# Nanobody mutations against a gamma-glutamylcyclotransferase family protein

The target is a gamma-glutamylcyclotransferase family protein from Gammaproteobacteria.

Target sequence: MKNRVAVYGTLKQGLANHHYLEKARFLGKDSVTNLVLYDLGPYPGAKLATSKGIEIEIYEVDSLTLAQLDQLEGVNRQNNEQGLYYRTQLKTRLGPAWVYIYNPSVNDRTPIRQGGWPLEKI

Starting nanobody, numbered sequentially rather than by an antibody scheme: EVQLVESGGGVVQPGGSLRLSCAASGFTISNAVLYWYRQAAGIERELIASINKDGYIYYVDSVKGRFTISRDNSENTMYLQMNSLRAEDTGLYYCTAAEMKYVNGRWTHGVYWGQGTLVTVSS

In silico complex, binder last:
Amino acid sequence: MKNRVAVYGTLKQGLANHHYLEKARFLGKDSVTNLVLYDLGPYPGAKLATSKGIEIEIYEVDSLTLAQLDQLEGVNRQNNEQGLYYRTQLKTRLGPAWVYIYNPSVNDRTPIRQGGWPLEKI
Amino acid sequence: EVQLVESGGGVVQPGGSLRLSCAASGFTISNAVLYWYRQAAGIERELIASINKDGYIYYVDSVKGRFTISRDNSENTMYLQMNSLRAEDTGLYYCTAAEMKYVNGRWTHGVYWGQGTLVTVSS
């Protein structure tokens, strides 16, 4: 069965982890208002919260690729709360897609409520 | 206490070479993702290279073919070989490490930054 994955961080085209998606089919881009990003340094984390639009890329992946992404993101499939990230379904204009949500606290971080990561400001 | 200490920066002419080192203490780099960033005056820090725990390497286009990132897990040290240096390579170079940590029953990450080493490319 094919899965859709929405990515907002290092898995995006041209970024450090995109090679995990080299064999995946790119389906398109979207902007979603139910994610907020946080800059964690080398990568971002997302929380489910209201935003003004966060840019995502959507890929069609097979089960092997999805498992590799789960391993990359430190997902605990048996207990979502124990992983570094967990994945959940997000409604997109291209249909439902998995998105990785960051478990640790971001209370000490500045939110990104519009646009994307990395920030391309001066 | 976790530390990353860069060394090897200096003044070099265009076309020259430098080798940067990043020595880690207080953690073991073997399971970390390692990064080099650079920061020119008045500009935000930019990622230029990374190497993951499995040896996969990423470069931004502006350094690809000129810079080589490597790691030596036995020396707990990461390197950046910089060849064919240009004036626009001038800046403060930081090493960074990211690892997964288990804290209070949950996975989180440790992200560590060095203080930087200055590279100046000038005639």

Every structure and every effect on binding described here comes from computation, not from experiment.

## Trial 1: A98L

What happens when binder A98, in CDR3, becomes leucine?

Prediction: The modelled interaction gets much weaker. A98 only grazes target P42 and Y43, and the mutant cannot be placed reliably on the target. There may be too little room for leucine. The starting design remains the baseline.

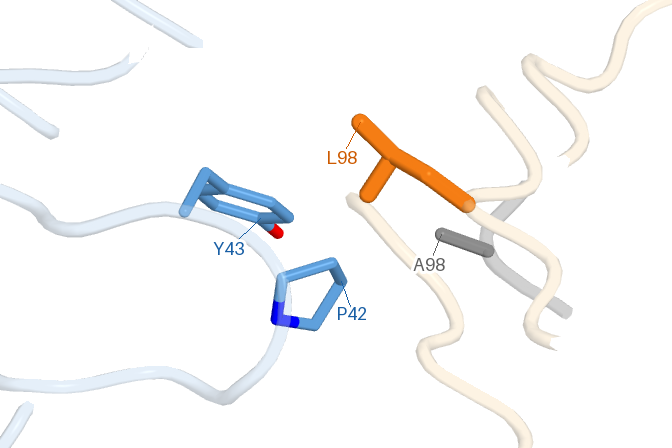
A98L near target P42 and Y43, with the old side chain gray, the new one orange and target residues blue. The close-ups each come from a single predicted structure, whose polar contacts are dashed; the discussion ignores those that don't recur across predictions.

## Trial 2: Y56N

How does asparagine compare with tyrosine at binder position 56, in CDR2?

Prediction: Y56N is a far poorer predicted binder. Y56 rests against target H19, and no dependable binding mode emerges with asparagine. A small amide probably cannot replace the ring's broad packing surface.

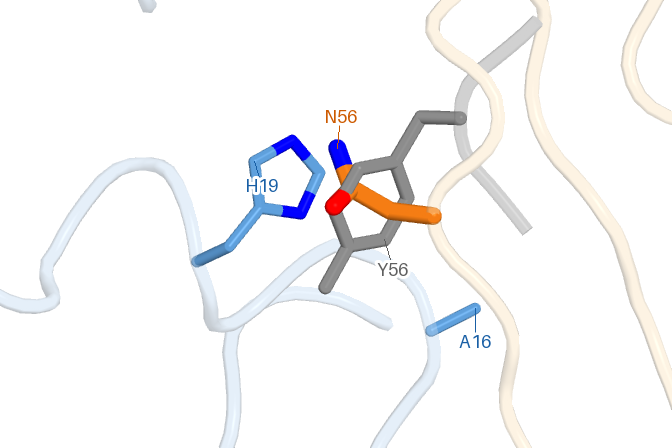
Y56N beside target A16 and H19.

## Trial 3: Y35P+Y58R

What follows from placing proline in CDR1 and arginine in CDR2?

Prediction: Y35P+Y58R is predicted to destabilize the complex greatly. Binder Y35 lies against target P42, while binder Y58 touches target L15 and A16 and hydrogen-bonds to the G14 backbone. The mutant's placement is uncertain. Proline may distort the backbone and arginine may suit the nonpolar patch poorly, but their effects cannot be separated.

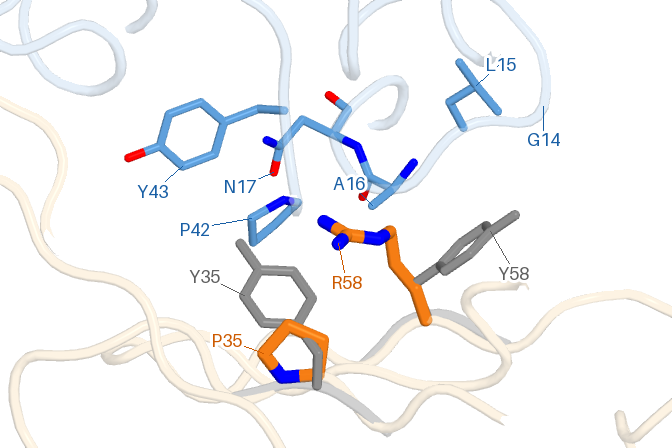
Y35P+Y58R laid onto the baseline pose, with target G14, L15, A16 and P42.

## Trial 4: H109N

What does exchanging histidine for asparagine do at binder position 109, in CDR3?

Prediction: The modelled interaction gets stronger. H109 hydrogen-bonds to target Y43 and Y102 and packs against both. N109 keeps those bonds but leans on target L84 instead, suggesting that a compact amide meets the tyrosines more comfortably. H109N joins the baseline.

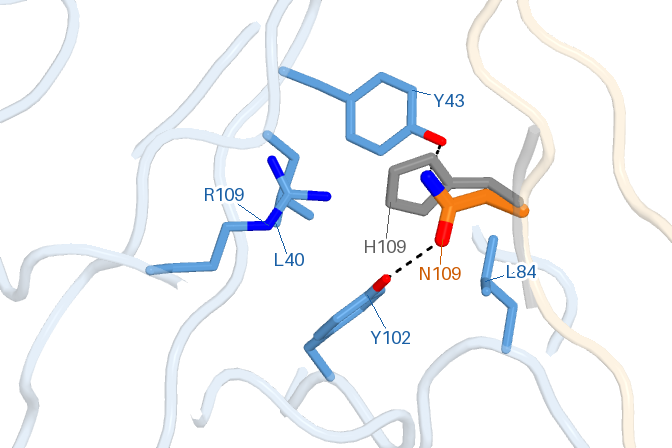
H109N among target Y43, L84 and Y102.

## Trial 5: Y35W+Y56V

How does the binder fare with tryptophan at 35 and valine at 56?

Prediction: Y35W+Y56V is expected to be a much weaker binder. The original tyrosines contact target P42 and H19, respectively, and the mutant has no trustworthy pose. Tryptophan could crowd its site, or valine could fall short of H19, but neither mutation is tested alone.

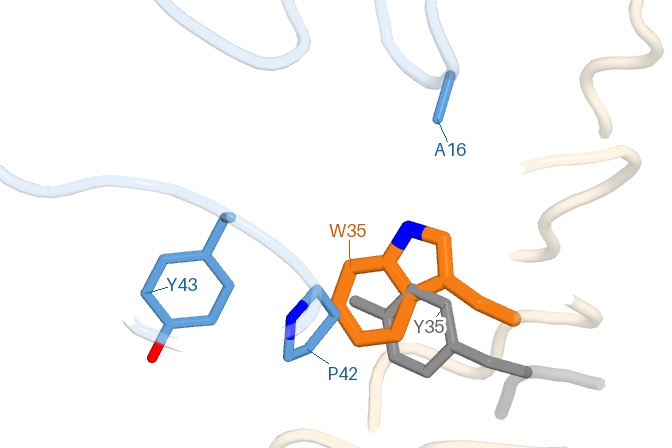
Y35W, from this pair, near target A16, P42 and Y43.

## Trial 6: Y35T

What is the effect of threonine at binder position 35?

Prediction: Y35T is a poorer predicted binder. T35 still touches target P42, but other contacts shift. Binder V33 now meets target P42 and Y43, and binder Y37 hydrogen-bonds to target D39. Meanwhile, binder Y58 loses target G14 and A16, and binder V111 loses target P42. The larger tyrosine may help set the nanobody's orientation.

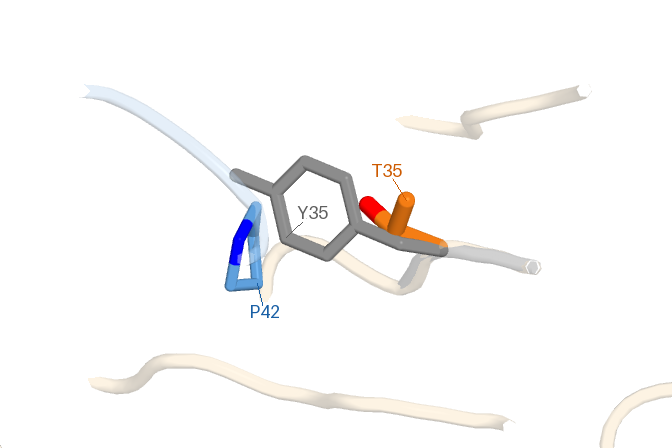
Y35T at target P42, with the old binder laid onto the new pose.

## Trial 7: N109E

How does glutamate compare with asparagine at binder position 109?

Prediction: N109E is predicted to destabilize the complex. The hydrogen bonds to target Y43 and Y102 persist, but packing moves from target L84 back to the tyrosines, as with histidine. All three side chains make these bonds, so asparagine's advantage may lie in its shorter reach. Glutamate's charge could also carry a cost.

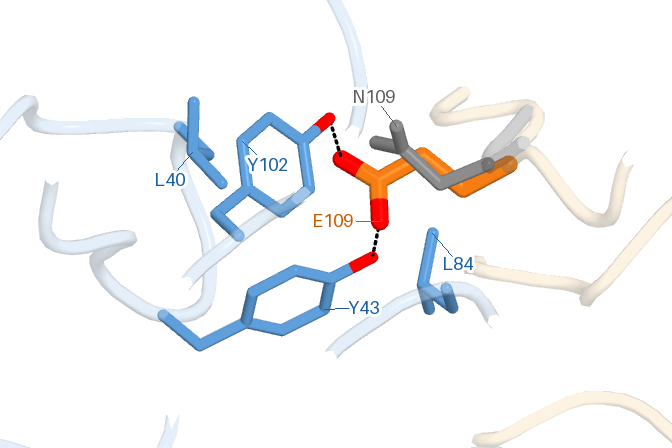
N109E with target Y43, L84 and Y102.

## Trial 8: Y58F+V111I

What if binder position 58 loses its hydroxyl while 111, in CDR3, gains a carbon?

Prediction: Y58F+V111I is expected to be a stronger binder. F58 gives up the hydrogen bond to target G14 but stays against L15 and A16. Where V111 reaches only target P42, I111 also meets L40 and Y43. Wider hydrophobic contact is a plausible cause, although neither mutation can be credited alone. Both enter the baseline.

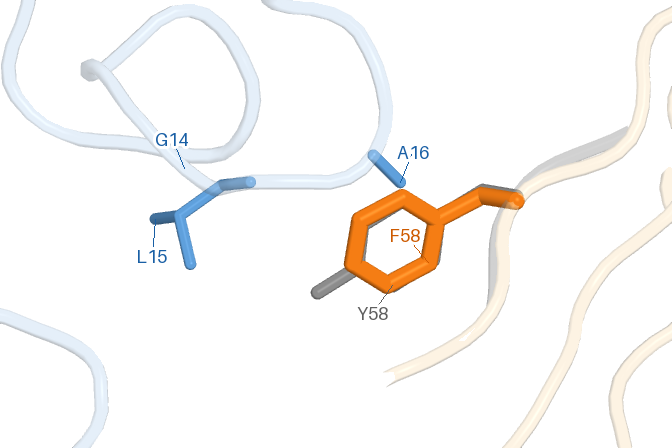
Y58F, from this pair, beside target G14, L15 and A16.

## Trial 9: E99D

What comes of shortening binder E99, in CDR3, to aspartate?

Prediction: The modelled interaction becomes far weaker. Neither residue makes lasting contact with the target, so direct contacts do not explain the result. However, binder N109 loses its hydrogen bond to target Y102, which suggests that E99 supports the shape of CDR3.

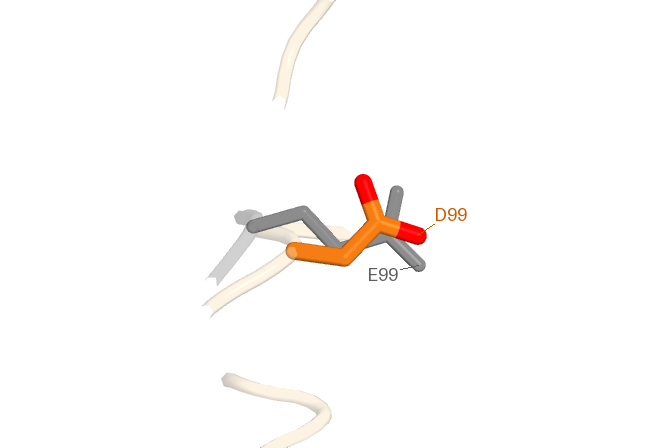
E99D, with no target residue close enough to draw.

## Trial 10: F58M

How does methionine perform in place of binder F58?

Prediction: F58M is a much poorer predicted binder. Phenylalanine covers target L15 and A16, whereas methionine retains only A16. Both are hydrophobic, so the flat, rigid ring seems to matter here.

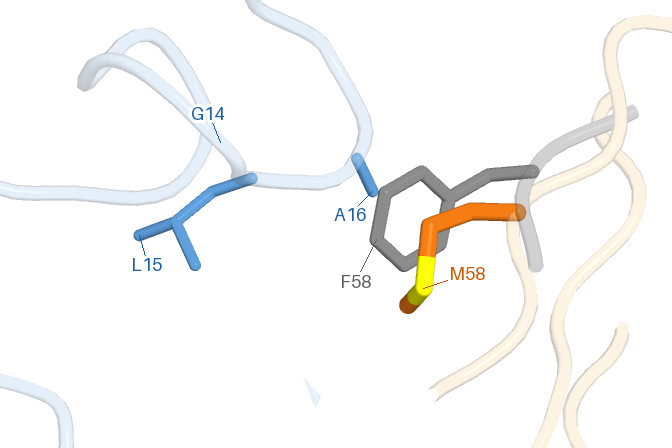
F58M near target G14, L15 and A16.

## Trial 11: W107T

What happens when threonine replaces binder W107, in CDR3?

Prediction: W107T is predicted to stabilize the complex. Both residues form a backbone-to-backbone hydrogen bond with target Q82 and sit against G83 and L84, so these contacts do not require the large ring. Binder M100 also gains contact with target E73, perhaps because the loop settles differently. The baseline now includes W107T.

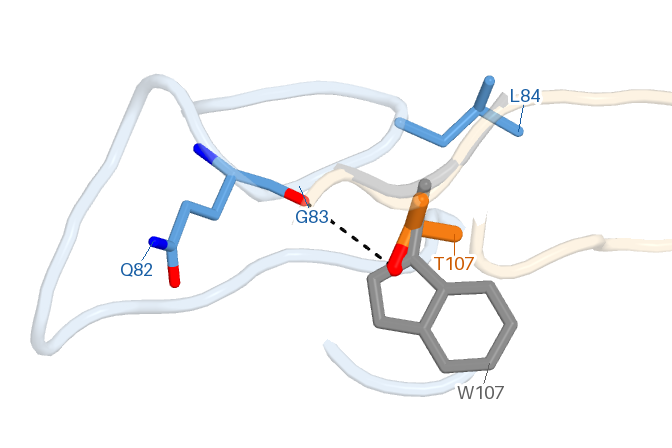
W107T alongside target Q82, G83 and L84.

## Trial 12: R106K+I111L

What do lysine at 106 and leucine at 111 do together in CDR3?

Prediction: A much weaker binder is expected from R106K+I111L. R106 forms a salt bridge with target E81 and hydrogen-bonds to its backbone, while K106 instead rests on target Q82. L111 keeps isoleucine's contacts with target L40, P42 and Y43. Losing the E81 interactions is the more visible explanation, but leucine's different branching may contribute.

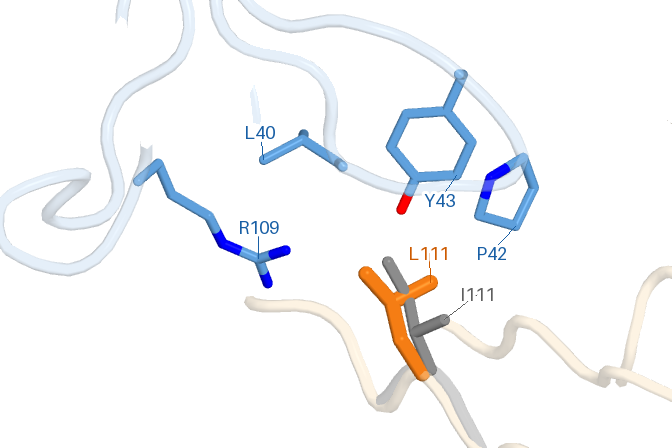
I111L, from this pair, with target L40, P42 and Y43.

## Trial 13: Y56H+T107S

How does the binder respond to histidine at 56 and serine at 107?

Prediction: With Y56H+T107S, the modelled interaction gets weaker. Both positions keep their contacts and add hydrogen bonds, H56 to target H19 and S107 to the target Q82 backbone. However, binder M100 parts from target E73, and binder I111 from target Y43. The new bonds apparently do not repay the lost packing, whichever mutation is responsible.

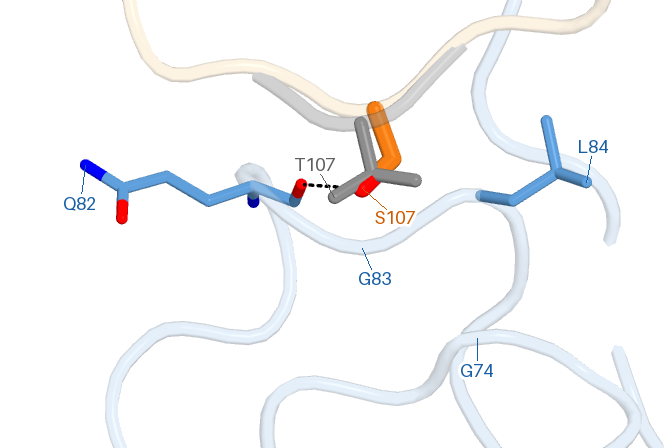
T107S, from this pair, near target G74, Q82, G83 and L84.

## Trial 14: F58M

What does F58M do now that the baseline carries T107?

Prediction: It is again predicted to destabilize the complex severely. As before, M58 touches target A16 but lacks phenylalanine's contact with L15. The change in CDR3 does not appear to alter the preference for a ring here.

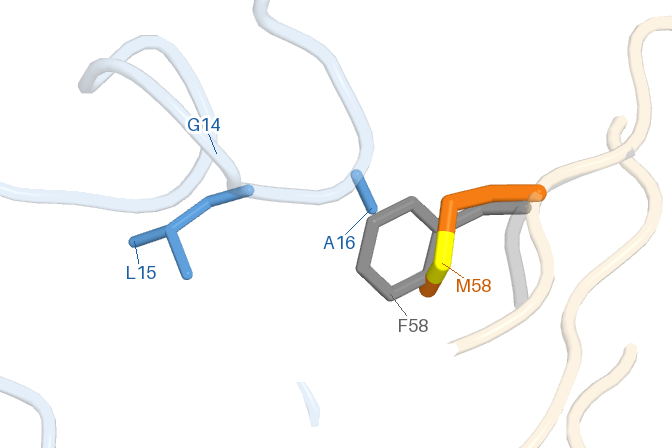
F58M with target G14, L15 and A16.

## Trial 15: T107N

How does asparagine compare with threonine at binder position 107?

Prediction: T107N is expected to be a weaker binder. N107 preserves the contacts with target Q82, G83 and L84 and adds a hydrogen bond to the G74 backbone. Yet binder M100 loses its packing against target E73 and L84. As in trial 13, an added bond seems to be outweighed by disturbed packing nearby.

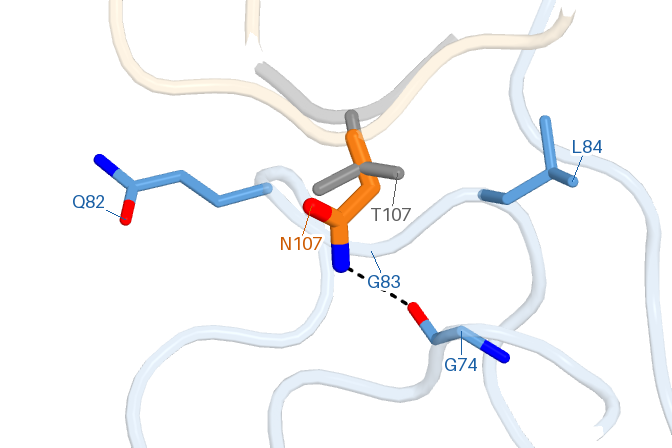
T107N among target G74, Q82, G83 and L84.

## Trial 16: A98H

What is the effect of histidine at binder position 98?

Prediction: A98H is a poorer predicted binder. Alanine only brushes the target, whereas H98 packs against target Y43 and hydrogen-bonds to it. Binder T107, though, loses contact with target L84. Together with A98L, this suggests that extra bulk here displaces CDR3. The baseline keeps alanine.

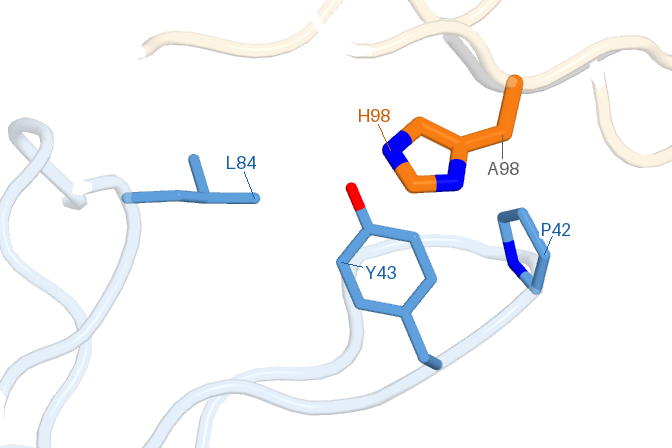
A98H near target P42, Y43 and L84.

## The final design: Y58F+W107T+H109N+V111I

The best design combines the mutations from trials 4, 8 and 11. It is a far better predicted binder than the starting nanobody, and its interface is modelled with confidence.

Final sequence: EVQLVESGGGVVQPGGSLRLSCAASGFTISNAVLYWYRQAAGIERELIASINKDGYIFYVDSVKGRFTISRDNSENTMYLQMNSLRAEDTGLYYCTAAEMKYVNGRTTNGIYWGQGTLVTVSS

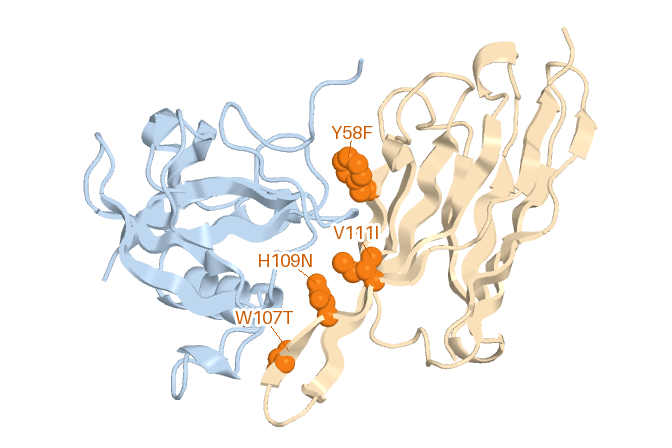
The whole final complex, with the target pale blue, the binder pale orange and the side chains that differ from the start as orange spheres.

## What the predictions favor

In CDR1 and CDR2, the predictions favor aromatic side chains: binder Y35 against target P42, Y56 against target H19, and F58 across target L15 and A16. Position 58 can do without its hydroxyl, at least alongside I111, but appears to need its ring.

In CDR3, they favor compact polar residues amid hydrophobic packing. Binder N109 hydrogen-bonds to target Y43 and Y102, and binder T107 pairs its backbone with that of target Q82. Binder M100 lies against target E73, G74 and L84, while binder I111 covers target L40, P42 and Y43. Salt bridges link binder R106 to target E81 and binder framework residue E46, which no trial varies, to target K121.

The predictions argue against enlarging binder A98, shortening E99, removing the aromatic rings or making the R106K+I111L exchange. They also disfavor hydrogen bonds gained at the expense of neighboring packing, which accompany weaker modelled binding in Y56H+T107S, T107N and A98H.